Researcher: The target is a copper chaperone from Bacteroidota, possibly one domain of it.

Target sequence: MKYELTLDGMSCGHCVKAVEEALARVENIQVESVEIGRAIIASDNMMAVQAQISEELEEEGYPLKNAELH

Starting minibinder: SSKTQAAMLAFIKMIIESYKKNGKVVFSEKDKDYVDAISKALGKSKEELEEMFDNILEEAGDDLSVKAVDQAMIKFMSFETQKKFTAAIKALA

Here is the predicted structure of the unmutated complex.
């Protein structure tokens, strides 16, 4: 299933690369797209991966503000 | 971490099995660590948690797969509740 992530703190294009790299470190997801303030990922078990997604994004300064089915 | 992912999947499987066996979610003494952590994180009693997860399994519908229940959790829980819940599971992992 695909989920839309709402991210805080992104203001420019190089932030997109940082988010892409952070999400690439998360196990068991597929990153479909990243743009300013928003990412689309695929996962079969979103509740299971959400903690790691939040951790990686917070560490880079882009806290996860929402996650919904896309 | 993979340990957090495994703990979450184990919890989801446990509530599915309870629901299939009992017709509703029932926590037993073997579930005490999960119940204590989630109860503290969400500010809900054991009985309130049973009702909440029972409602989530009803929302998941006829397909009581891990995937369907996961989707129902996302739909049923506010994002703030999801954060507290996942943090509780992480603390157990």
């Amino acid at each position: 299933m695909k989920y839309e992530l709402t991210l805080d703190g992104m203001s420019c294009g190089h932030c997109v690369k940082a988010v892409e790299e952070a999400l690439a470190r998360v196990e068991n997801i597929q990153v479909e797209s990243v743009e300013i303030g928003r990412a689309i990922i695929a996962s079969d078990n979103m509740m299971a991966v959400q903690a790691q997604i939040s951790e990686e994004l917070e560490e880079e300064g882009y806290p996860l503000k929402n996650a919904e089915l896309h | 971490s993979s340990k957090t992912q495994a703990a979450m999947l184990a919890f989801i499987k446990m509530i599915i099995e309870s629901y299939k066996k009992n017709g509703k979610v029932v926590f037993s003494e073997k579930d005490k660590d999960y119940v204590d952590a989630i109860s503290k994180a969400l500010g809900k009693s054991k009985e309130e948690l049973e009702e909440m997860f029972d409602n989530i399994l009803e929302e998941a519908g006829d397909d009581l797969s891990v995937k369907a229940v996961d989707q129902a959790m996302i739909k049923f829980m506010s994002f703030e509740t999801q954060k507290k819940f996942t943090a509780a599971i992480k603390a157990l992992a």

Modeller: All structures and binding changes here are computed predictions, not experimental observations.

Researcher: The first step makes three swaps in the binder: Gln5Lys, Phe79Asn and Lys90Ala. In helix 1, Gln5 hydrogen-bonds to the target's Glu27 backbone, Asn28 and Gln52. In helix 5, Phe79 lies against target Leu64, Lys65 and Asn66, and Lys90 forms a salt bridge with target Glu55. Should we expect improvement?

Modeller: No, expect a steep decline, with no reliable placement of the binder. Hydrogen bonds, an aromatic contact and a charge pair are all disturbed, so their effects can't be separated. The starting design remains the parent sequence.

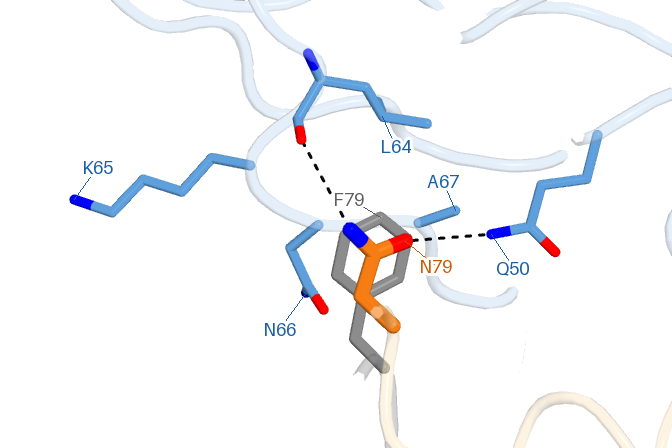
Phe79Asn near target Leu64, Lys65 and Asn66, with the old side chain gray, the new one orange and target residues blue. Throughout, dashed lines are the polar contacts of just the one model drawn; some don't hold up in repeat predictions, and the text doesn't count them.

Researcher: Leu9 in helix 1 rests on target Asn45 and Ala48, while Thr86 grazes target Met47, Gln50 and Ala51. Is binding preserved, improved or reduced following Leu9Val, Phe79Thr and Thr86Gln?

Modeller: Greatly reduced, in the prediction, and the binding arrangement is uncertain. Valine and threonine are shorter than the residues they replace and less suited to helices, which may contribute.

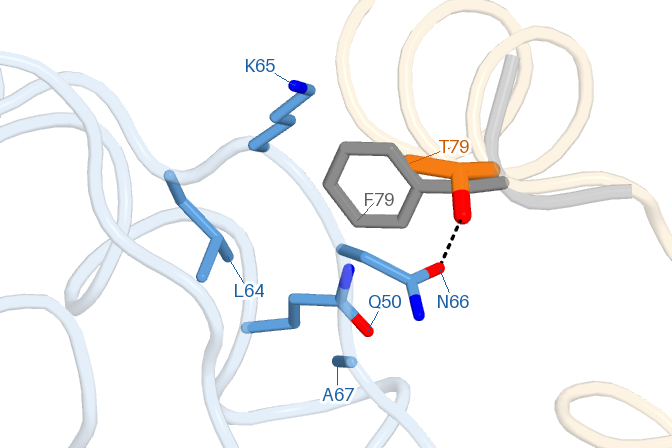
Phe79Thr beside target Leu64, Lys65 and Asn66.

Researcher: Ser2 makes a backbone hydrogen bond to target Glu27, Lys13 has no lasting contact, and Gln71 in helix 4 touches target Met1. Do Ser2Leu, Lys13Glu and Gln71Lys improve complementarity?

Modeller: No, predicted binding is about the same, so the parent sequence stays. Leu2 lies against Glu27, Lys71 reaches target Leu69 as well as Met1, and Glu13 stays clear. The contacts don't explain why the added packing brings no gain.

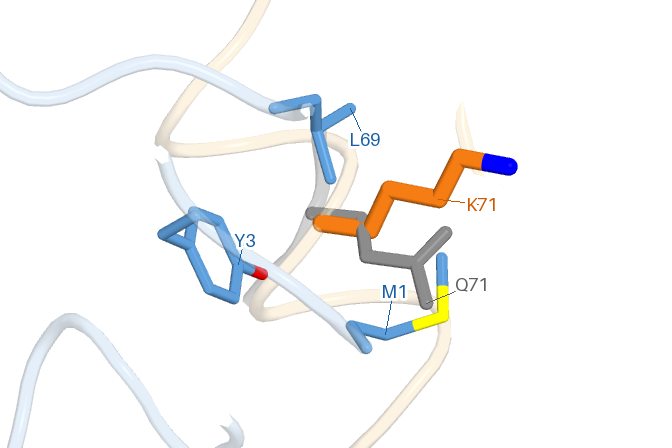
Gln71Lys with target Met1, Tyr3 and Leu69.

Researcher: Gln71Asn, Phe79Trp and Lys90Ile alter the contacts with target Met1, the Leu64 to Asn66 stretch and Glu55. Is this variant affinity-enhancing, affinity-reducing or neutral?

Modeller: Affinity-reducing, as computed. Trp79 adds target Ala67 and a hydrogen bond to the Lys65 backbone, but Asn71 only skims Met1, and Ile90 trades the salt bridge for contact with Ala51. Those losses may outweigh anything the larger ring offers.

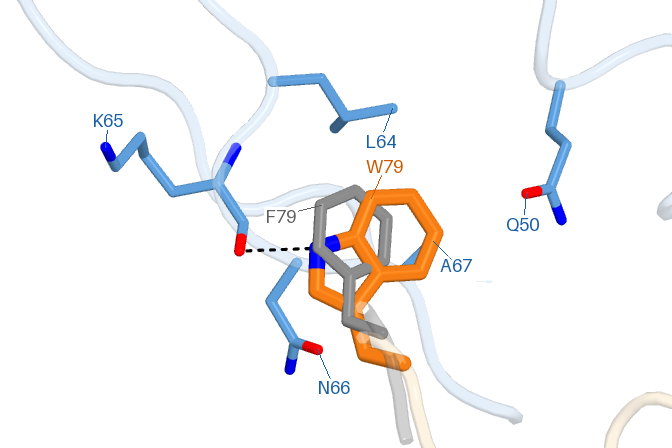
Phe79Trp alongside target Leu64, Lys65, Asn66 and Ala67.

Researcher: Leu9 meets target Asn45 and Ala48. Gln82 in helix 5 touches target Met47 and hydrogen-bonds to Gln50. Should Leu9Thr with Gln82Tyr improve the binder?

Modeller: No, expect a large decline, without a trustworthy complex. Threonine offers less nonpolar surface, and tyrosine may be too bulky to reproduce glutamine's hydrogen bond.

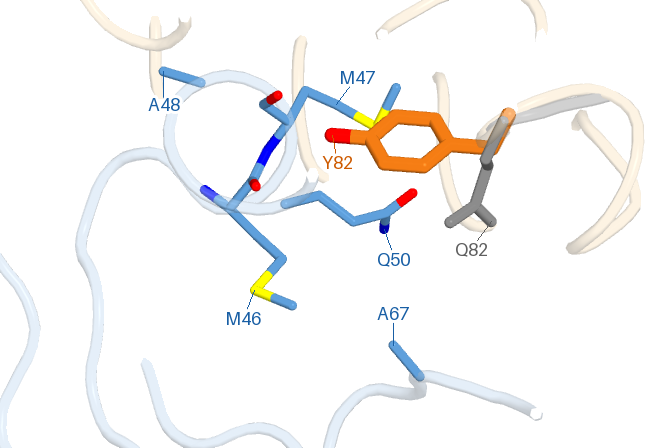
Gln82Tyr, laid onto the parent sequence's pose, near target Met47 and Gln50.

Researcher: Asp70 in helix 4 hydrogen-bonds to the backbone of target Met46 and Met47, and Gln5 bonds to target Glu27, Asn28 and Gln52. What happens to binding following Gln5Leu and Asp70Glu?

Modeller: It is predicted to fall sharply, and no dependable pose emerges. Leucine's side chain cannot hydrogen-bond. Aspartate seems to cap the start of a target helix, where backbone NH groups are exposed, and glutamate may be too long to fit as well.

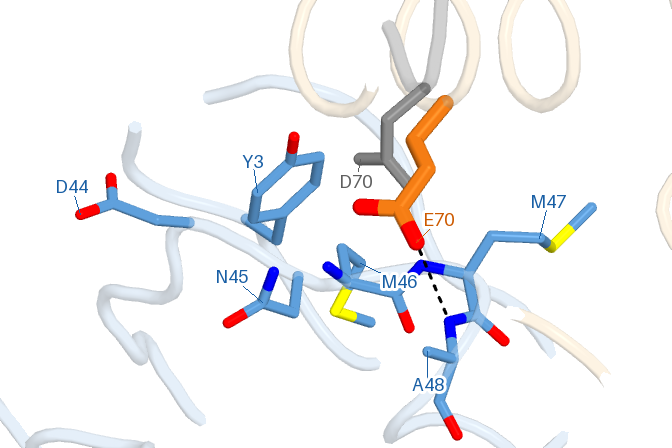
Asp70Glu beside target Asn45, Met46 and Met47.

Researcher: Ile74 in helix 4 sits against target Tyr3, Met46 and Met47, and Lys83 brushes target Gln50. Do Ile74Val and Lys83Gln improve complementarity?

Modeller: Yes, modelled binding improves, and this becomes the parent sequence. Val74 keeps the same partners, and Gln83 lightly meets target Gln50, Ser54 and Leu64. The binder's Lys67 gains target Asp44, and its Thr86 settles onto Met47. The smaller valine may allow closer seating, though either swap could be responsible.

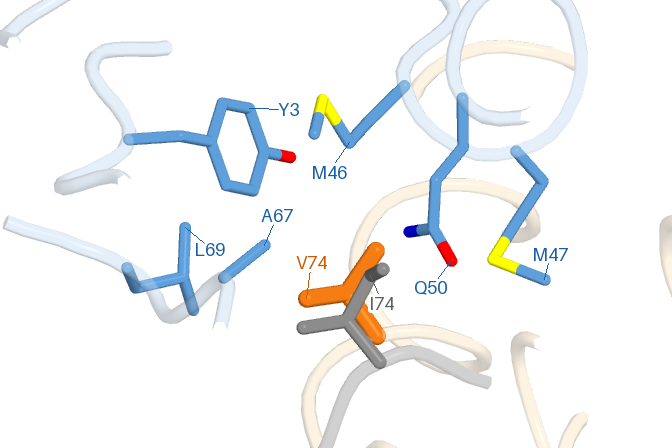
Ile74Val among target Tyr3, Met46 and Met47.

Researcher: Ser2 now just grazes target Glu27, and Gln71 still touches target Met1. How would you classify Ser2Leu with Gln71Lys?

Modeller: Affinity-enhancing in the prediction, so both swaps join the parent sequence. Leu2 rests on Glu27, and Lys71 spans Met1 and Leu69, probably using its long hydrocarbon stem. Earlier, Lys13Glu may have masked the benefit, but the background also differed.

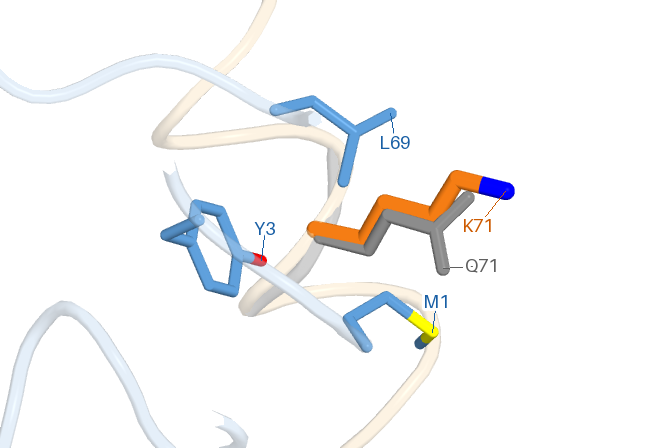
Gln71Lys near target Met1 and Leu69.

Researcher: Leu2 touches target Glu27, Leu9 touches Asn45 and Ala48, and Phe79 now covers Leu64 through Ala67. With Leu2Ile, Leu9Arg and Phe79Trp, should we expect improvement?

Modeller: No, expect a major decline. Ile2 keeps Glu27, and Trp79 adds target Gln50 and a bond to the Lys65 backbone, but Arg9 loses Ala48 and scarcely reaches Asn45. A charged side chain may suit that spot poorly, although tryptophan has now appeared in two declines.

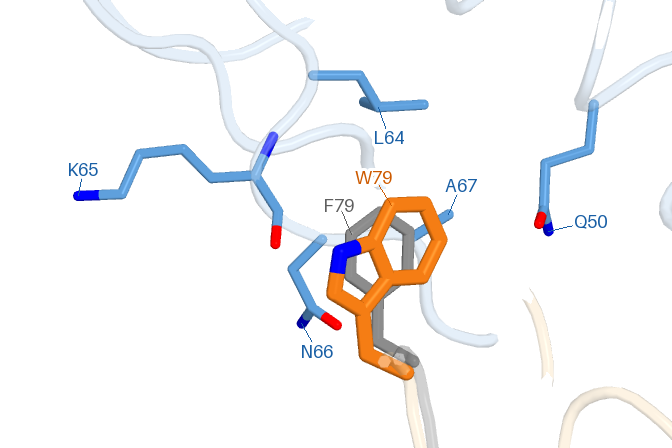
Phe79Trp with target Gln50 and Leu64 through Ala67.

Researcher: Leu2 lies on target Glu27, and the binder's loop residue Met77 skims target Met47. Is binding preserved, improved or reduced following Leu2Ile and Met77Leu?

Modeller: Preserved, by prediction, and neither swap is carried forward. Ile2 keeps its contact while Leu77 has no persistent one, suggesting that these peripheral positions tolerate similar nonpolar residues.

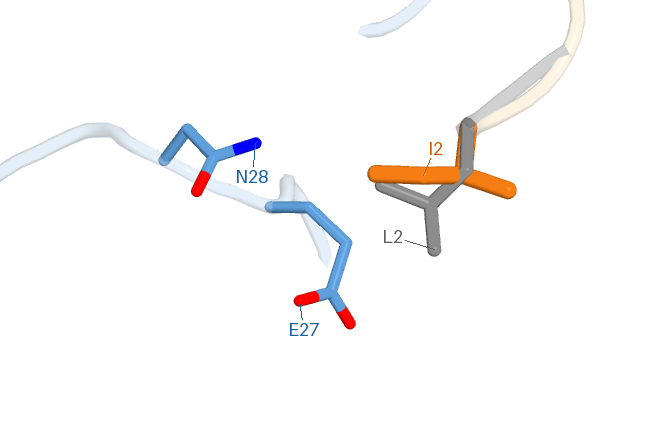
Leu2Ile next to target Glu27 and Asn28.

Researcher: Asp70 holds the backbone of target Met46 and Met47, with Met77 at the fringe of Met47. Do Asp70Glu and Met77Leu improve complementarity?

Modeller: No, computed binding worsens greatly. Glu70 keeps the backbone bonds but loses its packing against Met46. The binder's Leu9 also loses Asn45, and its Thr86 loses Met47. Since Met77Leu seemed tolerated in the previous step, glutamate's extra length probably shifts the fit.

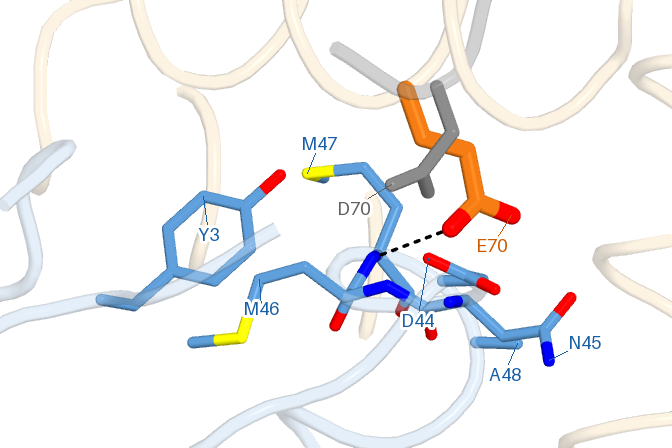
Asp70Glu facing target Asn45, Met46 and Met47.

Researcher: Leu2 contacts target Glu27, Met73 in helix 4 contacts Met47, and Phe79 covers Leu64 through Ala67. How would you classify Leu2Tyr, Met73Trp and Phe79Gln together?

Modeller: Strongly affinity-reducing, as predicted, with the binder's position unresolved. Crowding at Met47 or loss of the phenyl ring could be responsible, but neither is isolated.

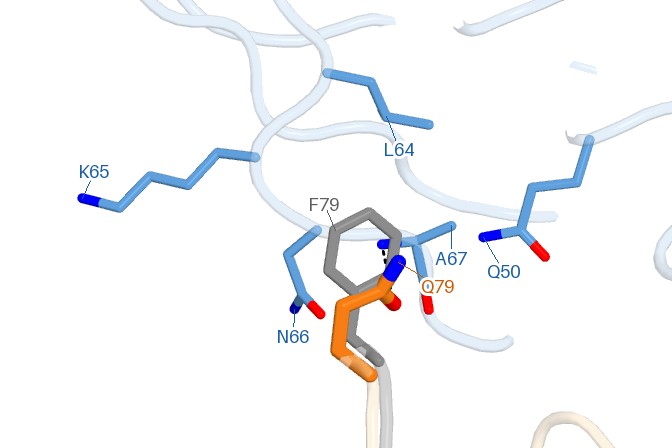
Phe79Gln near target Leu64 through Ala67.

Researcher: Ile12 and Phe76 make no lasting target contact. Lys67 in helix 4 touches target Met1 and forms a salt bridge with Asp44. Should Ile12Gln, Lys67Ile and Phe76Val improve the binder?

Modeller: Yes, improvement is expected, and all three enter the parent sequence. Gln12 hydrogen-bonds to target Asn45, Ile67 rests against Asp44 without the salt bridge, and Val76 stays off the target. The binder's Leu9 loosens from Asn45, as do Asp70 and Val74 from the packing around Met47. The new hydrogen bond may compensate, but the contacts only partly explain the gain.

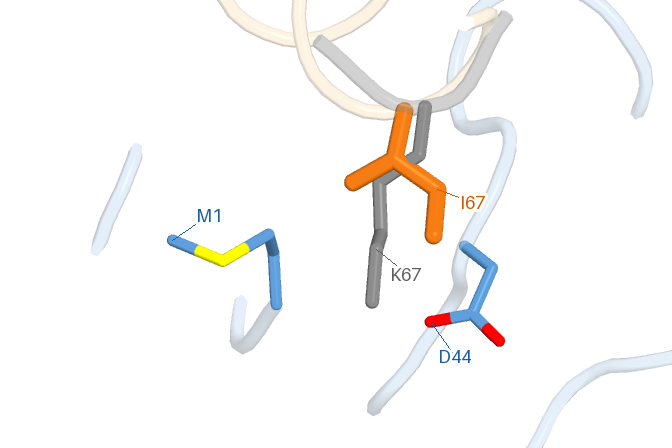
Lys67Ile with target Met1 and Asp44.

Researcher: Met8 in helix 1 lies against target Met47 and Ala48, and Phe79 against Leu64 through Ala67. How does binding fare following Met8Trp and Phe79Asn?

Modeller: It is heavily reduced in the prediction, with no convincing docked arrangement. Rigid tryptophan may not fit where flexible methionine does, and asparagine cannot supply a broad nonpolar face.

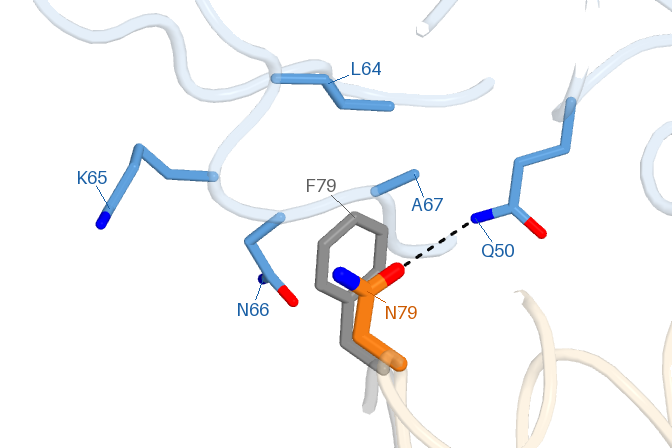
Phe79Asn beside target Leu64 through Ala67.

Researcher: Thr4 brushes target Ala48, Val66 brushes target Asn45, and Phe79 retains its usual patch. Do Thr4Asn, Val66Asn and Phe79Gln improve complementarity?

Modeller: No, modelled binding is much worse. Neither asparagine holds onto the target. Gln79 hydrogen-bonds to target Gln50 and the Ala67 backbone but gives up Leu64 and Lys65. Polar bonds appear a poor substitute for the ring, though the other swaps may also hurt.

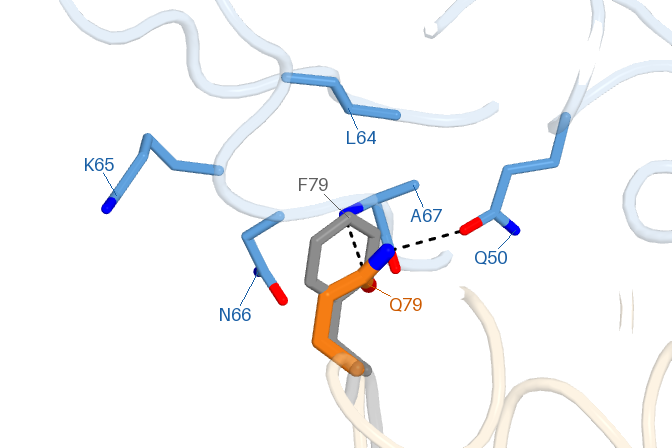
Phe79Gln with target Gln50, Asn66 and Ala67.

Researcher: Gln5 bonds to the target's Glu27 backbone and Asn28, Leu9 grazes Asn45, and Met73 touches Met47. Are Gln5Tyr, Leu9Met and Met73Trp together enhancing, reducing or neutral?

Modeller: Affinity-reducing, as computed. Tyr5 lies against target Asn28, Asn45, Ala48 and Val49 but loses the hydrogen bonds, and Met9 remains marginal. Trp73 adds Met46, while the binder's Gln82 loses Met47. Extra bulk seemingly fails to repay the lost polar contacts.

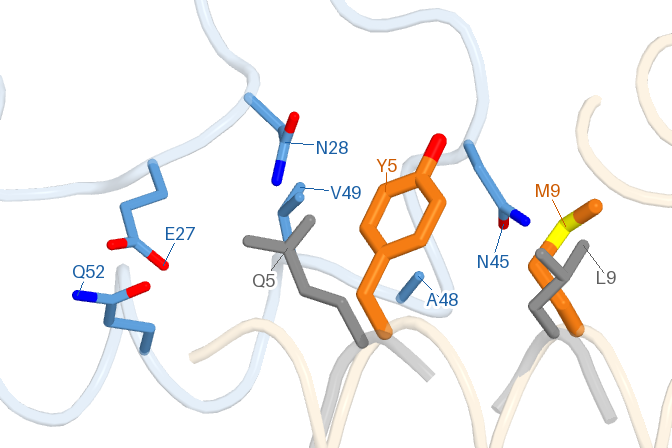
Gln5Tyr and Leu9Met near target Glu27, Asn28, Asn45 and Ala48.

Researcher: Phe79 covers target Leu64 through Ala67, and Gln82 contacts target Met47 and Gln50. If we introduce Phe79Ile and Gln82Glu, should we expect improvement?

Modeller: No, expect a decline. Ile79 keeps Leu64 through Asn66 but misses Ala67, Glu82 keeps both partners, and the binder's Lys71 loses Leu69. Isoleucine may cover too little surface, or the new charge may be costly beside Met47.

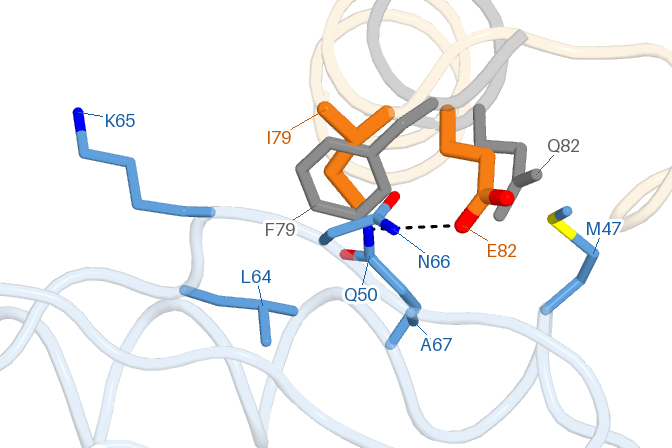
Phe79Ile and Gln82Glu with target Met47, Gln50 and Leu64 through Ala67.

Researcher: Val74 touches target Tyr3 and Met46, with Phe79 and Gln82 placed as before. Is binding preserved, improved or reduced following Val74Leu, Phe79Val and Gln82Glu?

Modeller: Greatly reduced, by prediction. Leu74 adds Met47, but Val79 only skims Lys65 and Asn66, and the binder's Glu82 and Thr86 both lose Met47. Shrinking residue 79 further may deepen the loss, although the larger Leu74 could also disturb the seating.

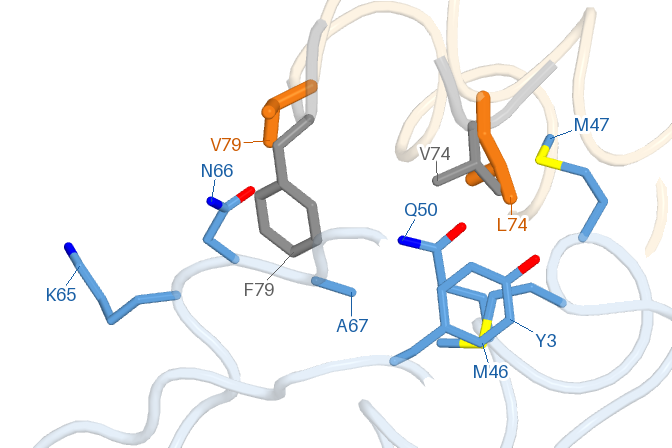
Val74Leu and Phe79Val near target Tyr3, Met46, Met47, Lys65 and Asn66.

Researcher: Which design is best overall?

Modeller: The parent sequence carrying Ser2Leu, Ile12Gln, Lys67Ile, Gln71Lys, Ile74Val, Phe76Val and Lys83Gln. It is predicted to bind far better than the starting design, with a confidently modelled interface.

Final sequence: SLKTQAAMLAFQKMIIESYKKNGKVVFSEKDKDYVDAISKALGKSKEELEEMFDNILEEAGDDLSVIAVDKAMVKVMSFETQQKFTAAIKALA

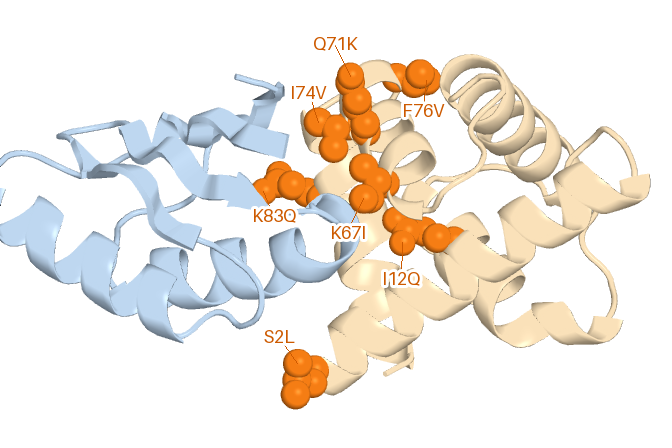
The final complex, with the target pale blue, the binder pale orange and side chains that differ from the start as orange spheres.

Researcher: What does this target want from a binder?

Modeller: The predictions favor surrounding target Met47 with the binder's Met8, Met73, Gln82, Phe85 and Thr86, and placing a compact valine at 74 against target Tyr3 and Met46. They favor phenylalanine at 79 along target Leu64 through Ala67, since every variant replacing it declines, though always alongside other swaps.

The favored polar anchors are a short Asp70 at the target's Met46 and Met47 backbone, Gln5 at Glu27 and Asn28, Gln12 at Asn45, Gln82 at Gln50, and Lys90 at Glu55. At the edges, the binder's Leu2, Ile67 and Lys71 offer hydrocarbon surface for packing.

The predictions argue against lengthening Asp70 and, less directly, against tryptophan near Met47, small or charged residues at 9, and giving up Gln5's hydrogen bonds. Additional contacts alone do not ensure better predicted binding.